# Shaping a minibinder for a DUF2493 protein from Actinomadura

Target, a DUF2493 domain-containing protein: MKLLVTGSRKWLDSGLVVDALCLFLYSQLNSPGDFVIVHGHCPTGADHIADLWGESHADKVKRYPAQWNLYGSAAGPMRNREMINENPNIDYVLAFPLEDSKGTRDCMAYAKEKGLTVIDLGERERF

Starting binder, a 93-residue minibinder: QKKEELEEKIKKLKEEIEKMAPEIMKDLLKFVELLEEGEELEEKNDDENDEKKRKILKEARKLYEKIREKMREFKELVKELEELEEELEEEED

This is the structural model for those sequences.
């Protein structure tokens, strides 16, 4: 199984990220294929939580840091497209947006454009 | 004796985990469908769709809370399984 994790750099609820990753890992008990996590390698938030958990539990963690020094404000959107385009076999996108998560929502929109299933676990005051 | 009790408890936990995972996954996919339906209604923005949108988002919220509770329970079962497997390894040189 290959999961893309995208989310806010300010995401604090590490329990939700780990709970979701745990669900997907153990949903394959009878089909032991490789468990792969793909994320944008932000130093904080959902990417960081998934990176730490993945080092102990995933078969592979694929990291796609944005190249801010080379591409400026375009670096984030370019990295989001690179992540998805290089991984055509993503099974699910796990998304952890906050209200002002423009980068996360850009990633989610591109994933949906590519026909991927996006599971939005972000905080919602508007339920 | 103790080894047999651990093996039986591990077996039961694995069976419960295997049964619970697809139920949670089904709820997650339903939640995604509700969110997509709500987004489509928001784009239309008329009075009849306002009430329909409100009902859909209320259903999504209830399902989301159910999913979160079940995922926490699921993780606790997995944690218990890992602890029992570790204990079993200590019983087997």
């Amino acid at each position: 199984m290959k999961l893309l994790v995208t989310g806010s750099r300010k995401w604090l609820d590490s329990g939700l990220v780990v709970d979701a990753l745990c669900l997907f890992l153990y949903s394959q008990l009878n089909s032991p294929g490789d468990f792969v996590i793909v994320h944008g390698h932000c130093p904080t938030g959902a990417d960081h939580i998934a990176d730490l958990w993945g080092e102990s539990h995933a078969d592979k963690v694929k990291r796609y840091p944005a190249q801010w020094n080379l591409y400026g404000s375009a670096a984030g959107p370019m990295r989001n497209r690179e992540m998805i385009n290089e991984n055509p076999n993503i099974d699910y996108v796990l998304a952890f947006p906050l209200e002002d998560s423009k980068g996360t929502r850009d990633c989610m929109a591109y994933a949906k454009e590519k026909g991927l299933t996006v599971i939005d676990l972000g905080e919602r005051e508007r339920f | 004796q103790k080894k047999e009790e651990l093996e039986e408890k591990i077996k039961k936990l694995k069976e419960e985990i295997e049964k619970m995972a697809p139920e949670i996954m089904k709820d997650l996919l339903k939640f995604v469908e509700l969110l997509e339906e709500g987004e489509e209604l928001e784009e239309k923005n008329d009075d009849e769709n306002d009430e329909k949108k409100r009902k859909i988002l209320k259903e999504a919220r209830k399902l989301y809370e159910k999913i979160r509770e079940k995922m926490r329970e699921f993780k606790e079962l997995v944690k218990e399984l890992e602890e029992l497997e570790e204990e079993l390894e200590e019983e087997e040189d």

The site combines a helical face of the target, around L23, F24 and Y26, with strand residues Y92 and I119 and the tail ending at F127. Binder helix 1 runs from target L29 and N30 across the strands to the tail, while helix 2 follows the helical face. All structures and outcomes here are computational predictions, untested by experiment. Each design is built on and compared with the best so far, called the template, and edits always refer to the binder.

## 1. F31Y + V32I + M71Y

F31Y + V32I + M71Y is predicted to weaken binding greatly. In the template, these positions meet target F127, I119 and the helical face around L23, respectively. All three grow, which may crowd the interface, but the model cannot place this binder reliably and no single edit can be blamed.

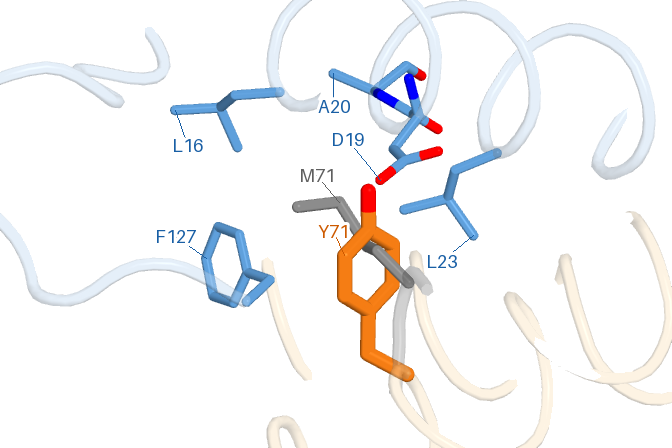
M71Y near target D19, A20 and L23, with the old side chain gray, the new one orange and target residues blue. The close-ups each come from a single predicted structure, whose polar contacts are dashed; the text follows the consensus of the predictions, so the two can differ.

## 2. A60L + Y64D + E82I

With A60L + Y64D + E82I, computed binding goes down. Aspartate gives up the tyrosine's packing and backbone hydrogen bond with target L121, isoleucine cannot keep the hydrogen bond to target Y26, and L60 finds no lasting partner. The binder shifts, and these losses may together outweigh its new contacts.

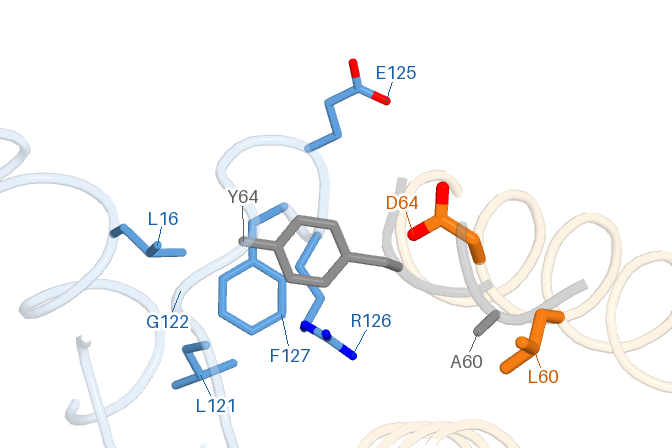
Y64D and A60L near target L121, E125, R126 and F127.

## 3. F31L

F31L is predicted to strengthen binding and becomes the template. The phenylalanine rested against target F127, whereas leucine only grazes target D120. Elsewhere, binder F74 gains contact with target C22, so the smaller side chain may let the helices settle better.

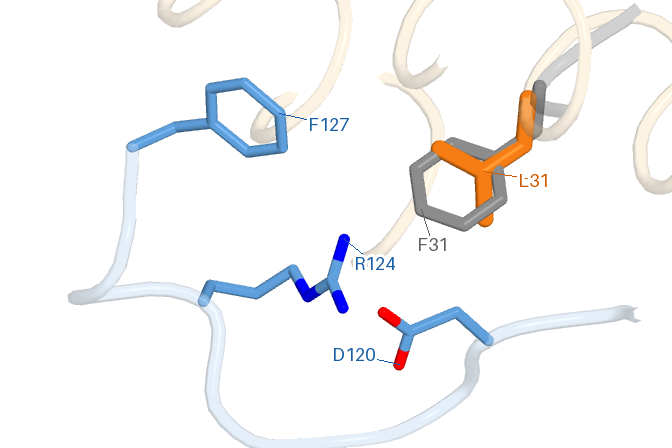
F31L beside target D120, R124 and F127.

## 4. L29F + V32F + G38A

L29F + V32F + G38A ranks far lower. Both phenylalanines lie against target I119, and A38 stays clear of the target. However, binder M25 loses target Y92, L28 loses target F24, and E39 loses its salt bridge to target K112. The rings plausibly prop the helix away from the strands.

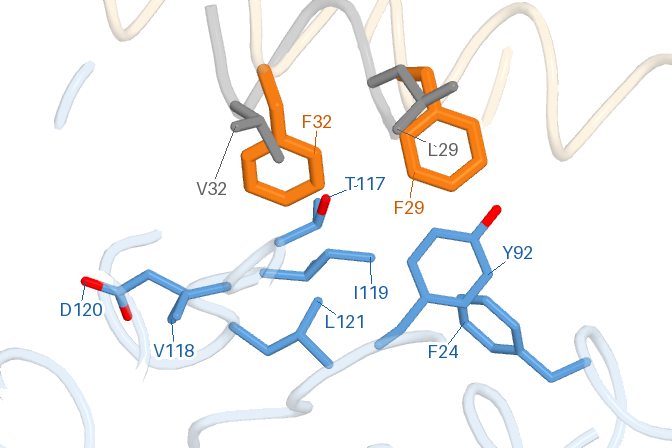
V32F and L29F by target Y92, I119 and D120.

## 5. L31Q + E39M + L57F

L31Q + E39M + L57F leaves computed binding about level, and the template stays. Methionine forfeits salt bridges to target K112 and R126, position 31 remains marginal, and F57 touches target F127 as leucine did. Those bridges appear dispensable, unless another edit compensates.

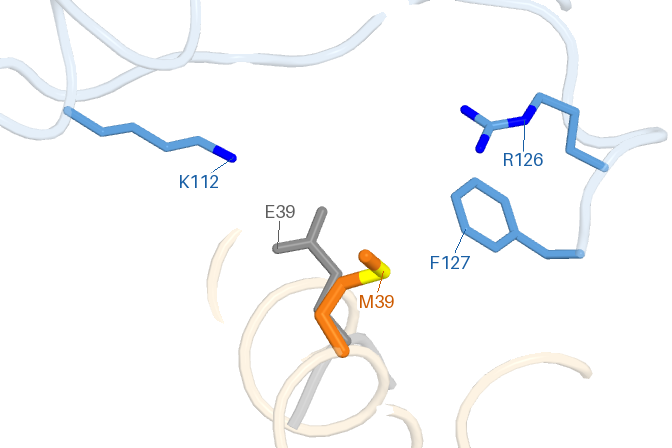
E39M with target K112, R126 and F127.

## 6. K14E + M25I + Y64Q

K14E + M25I + Y64Q is expected to enhance affinity, and all three edits carry forward. E14 reaches target L29, where lysine had no steady contact. I25 keeps target L23 and F24 but leaves Y92, while Q64 surrenders the backbone hydrogen bonds to target L121 and G122. The binder shifts, bringing I17 against target Y26 and P22 against target S27, and this reseating may explain the gain.

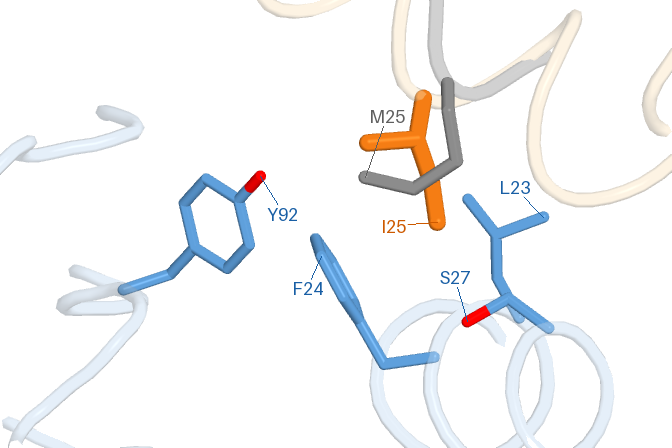
M25I among target L23, F24, S27 and Y92.

## 7. P22G + I25F + V78I

P22G + I25F + V78I is predicted to bind much worse. Glycine loses the proline's contact with target S27, F25 trades target L23 for Y92, and I78 stays on target Y26. The binder moves, pulling its L29 off the strands. A bulky ring and a flexible glycine could both unsettle helix 1.

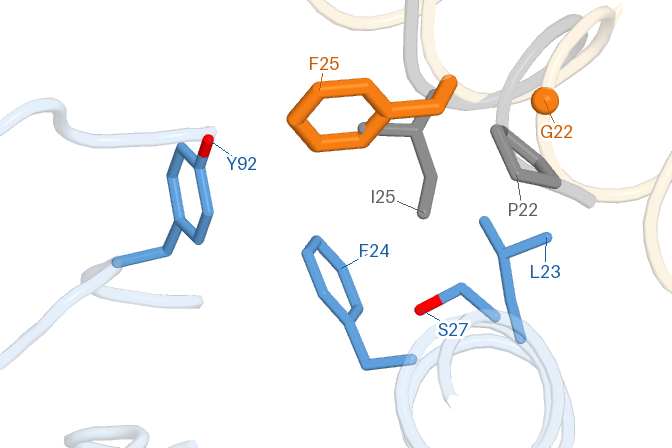
I25F and P22G near target L23, F24, S27 and Y92.

## 8. E18K + L29V + V32T

E18K + L29V + V32T ranks higher and supplies the next template. K18 replaces the glutamate's hydrogen bonds to target N30 with bonds to S31 and the L29 backbone, while binder E14 takes up N30. V29 covers target T117 and I119, and binder I25 gains target Y92. Threonine keeps valine's contact with target I119 and adds a hydrogen bond to the D120 backbone, as its hydroxyl allows. Any of these could contribute.

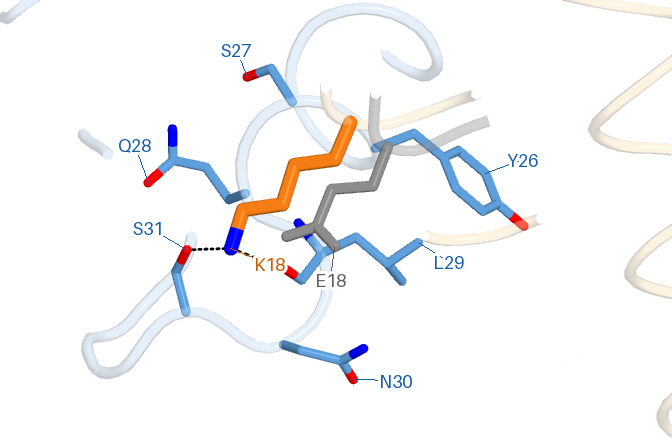
E18K alongside target L29, N30 and S31.

## 9. E14W

E14W is expected to reduce affinity. Tryptophan lies against target Y26 and L29, but the hydrogen bond to N30 disappears, as do both bonds from binder K18. Added hydrophobic surface apparently cannot replace this polar network.

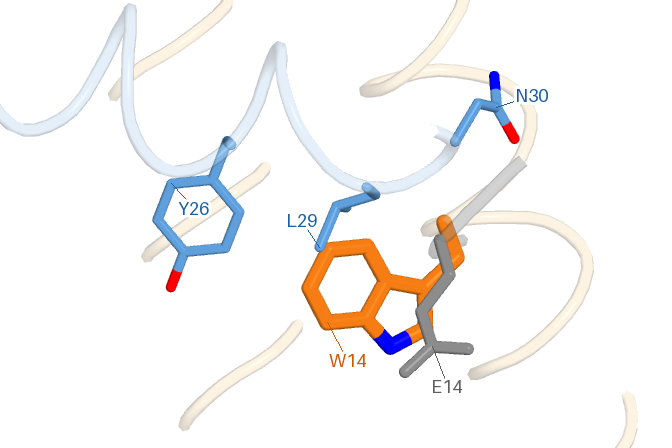
E14W next to target Y26, L29 and N30.

## 10. L35M + K53R + R61K

For L35M + K53R + R61K, predicted binding is essentially unchanged, so the edits are dropped. Methionine meets target R124 instead of R126 and F127, perhaps an even trade. Neither of the basic replacements engages the target consistently.

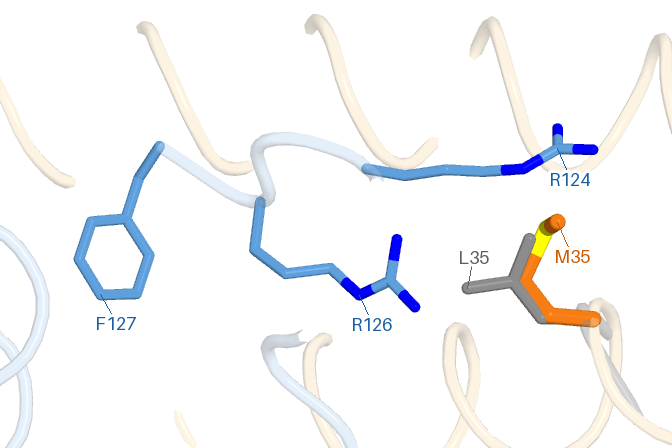
L35M near target R124, R126 and F127.

## 11. I24V + L35M + E42K

I24V + L35M + E42K ranks about level and is not kept. Valine still reaches target L23, M35 merely brushes target R124, and position 42 remains out of contact. The exact fit against the tail seems to matter little.

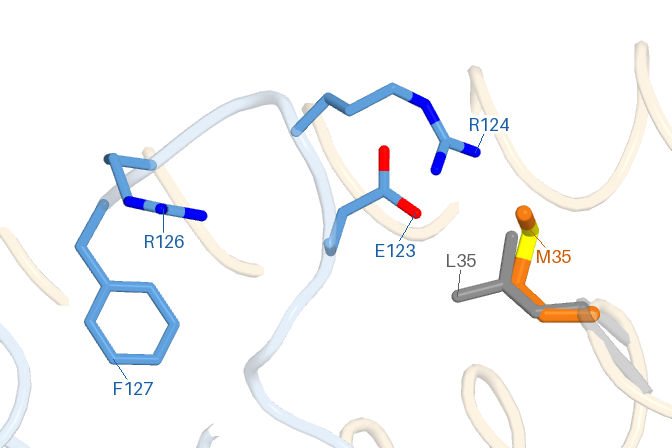
L35M with target E123, R124, R126 and F127.

## 12. E36D + L63V + K75H

Computed binding goes down with E36D + L63V + K75H. D36 preserves the salt bridge to target K112, and V63 stays off the interface. Histidine, usually uncharged, reduces the salt bridge with target D19 to a hydrogen bond. That may be the cost, although binder E14 and K18 also lose contacts with the target's L29 loop.

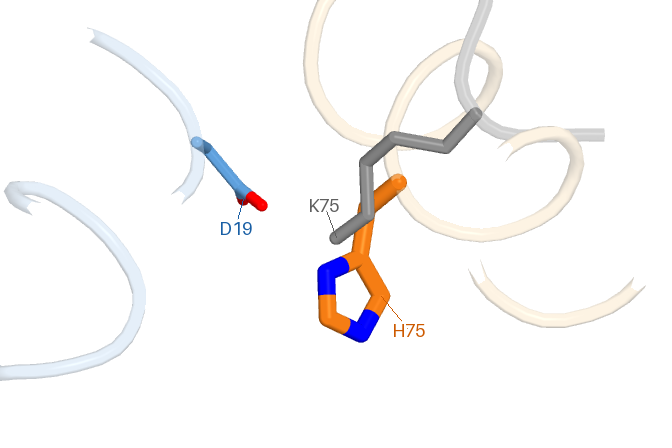
K75H facing target D19.

## 13. K18S + A21R + V78I

K18S + A21R + V78I is predicted to bind worse. Serine, much shorter than lysine, makes neither of its hydrogen bonds. R21 bonds to the target L23 backbone, where alanine sat against S27, and I78 retains target Y26. The binder shifts and its E14 and I25 lose contacts, suggesting that arginine needs too much room or that K18 is missed.

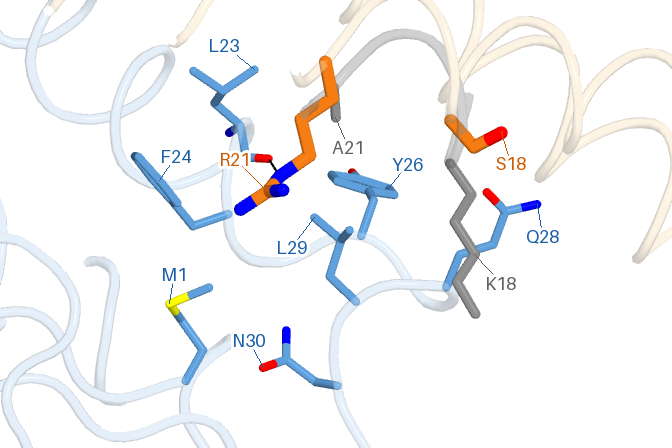
A21R and K18S near target L23, Y26, L29 and N30.

## 14. L35M + F74Y + K75D

L35M + F74Y + K75D ranks lower. M35 again meets target R124, and Y74 keeps target L23 and Y26 while hydrogen bonding to the C22 backbone. D75 loses the salt bridge and brings a like charge toward target D19. Since L35M appeared in two neutral designs, the helix 2 edits are the likelier cause.

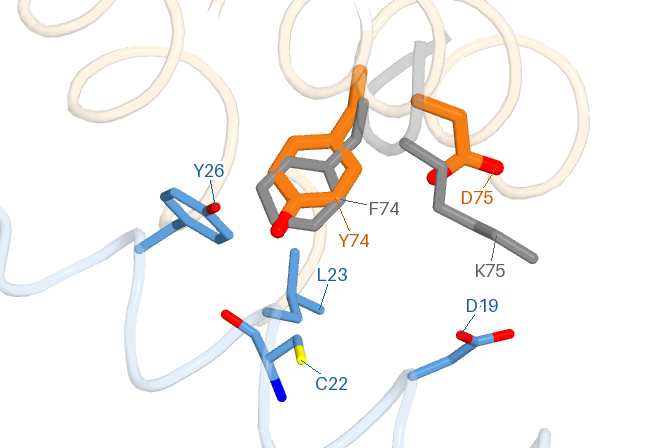
F74Y and K75D by target D19, C22, L23 and Y26.

## 15. E14T + I25F + E82W

E14T + I25F + E82W is predicted to weaken binding sharply. T14 lets go of target L29 and N30, and binder K18 loses its hydrogen bonds. F25 exchanges target L23 for S27. W82 gains target C22, apparently too little to offset the disruption along helix 1.

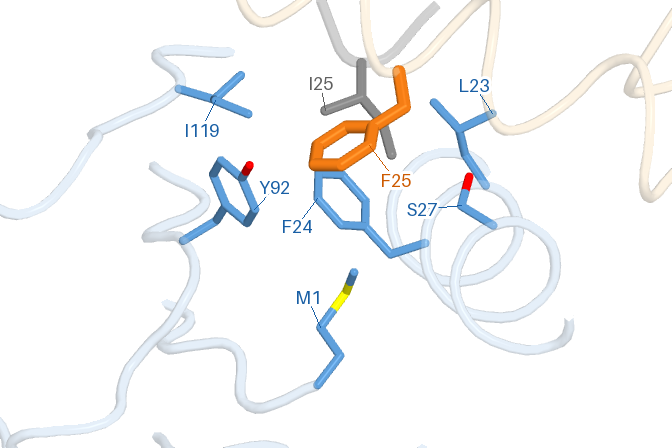
I25F amid target L23, F24, S27 and Y92.

## 16. I25F + E39W + F74I

I25F + E39W + F74I is expected to reduce affinity. Here F25 keeps all the isoleucine's partners and adds target S27. W39 removes both a salt bridge to target R126 and a likely repulsion from E123. I74 only skims target L23, where the ring spanned C22, L23 and Y26, making lost coverage a plausible cause.

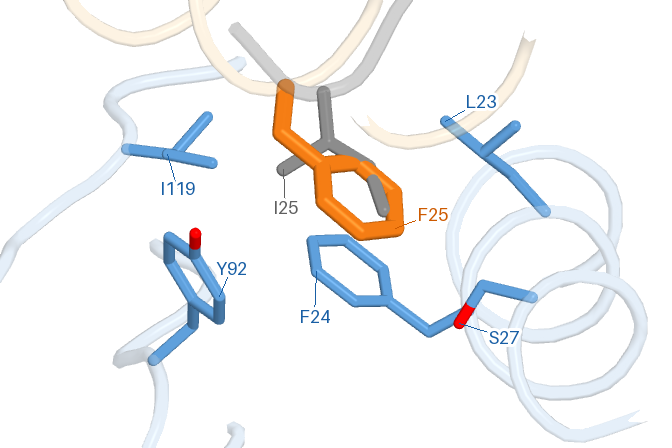
I25F surrounded by target L23, F24, S27, Y92 and I119.

## 17. I25V + L28T + R61H

With I25V + L28T + R61H, computed binding holds roughly steady, and the template remains. V25 retains target L23, F24 and Y92, T28 retains target I119, and H61 makes no lasting contact. Binder E14 and K18 lose loop contacts, perhaps balanced by new packing against target C22, Y26 and Y92.

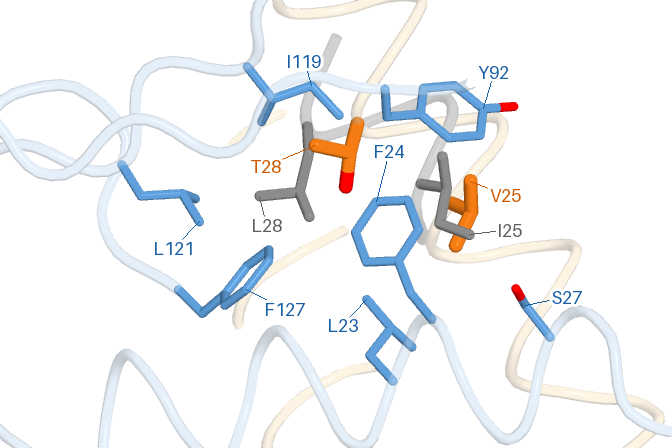
I25V and L28T near target L23, F24, Y92 and I119.

## What the target asks of a binder

Design 8 is the best overall, carrying K14E + E18K + M25I + L29V + F31L + V32T + Y64Q. It ranks far above the start, and its interface is modelled with confidence.

Final binder: QKKEELEEKIKKLEEEIKKMAPEIIKDLVKLTELLEEGEELEEKNDDENDEKKRKILKEARKLQEKIREKMREFKELVKELEELEEELEEEED

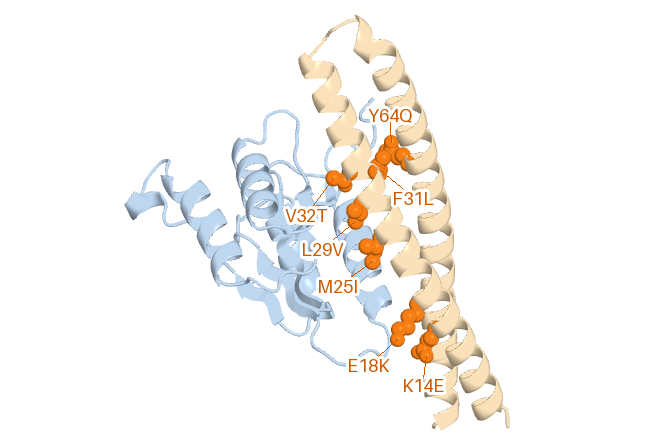
The final complex, with the target pale blue, the binder pale orange and side chains that differ from the start as orange spheres.

The predictions favor compact side chains along binder helix 1: isoleucine or valine at 25 against target L23, F24 and Y92, valine at 29 over target I119, and threonine at 32 beside the target D120 backbone. Leucine is preferred to phenylalanine at 31. Long polar residues, E14 and K18, suit the target's L29–S31 loop. On helix 2, the predictions favor keeping F74 across target C22, L23 and Y26, flanked by M71 and V78, and the positive K75 opposite target D19. Binder positions 35 and 39, near the tail, look more tolerant.

Designs with aromatic rings at binder positions 14, 25, 29 or 32, arginine at 21, or no positive charge at 75 all rank lower, so these are best avoided. Only F31L and E14W are tested alone, and the other preferences are inferred from combined edits.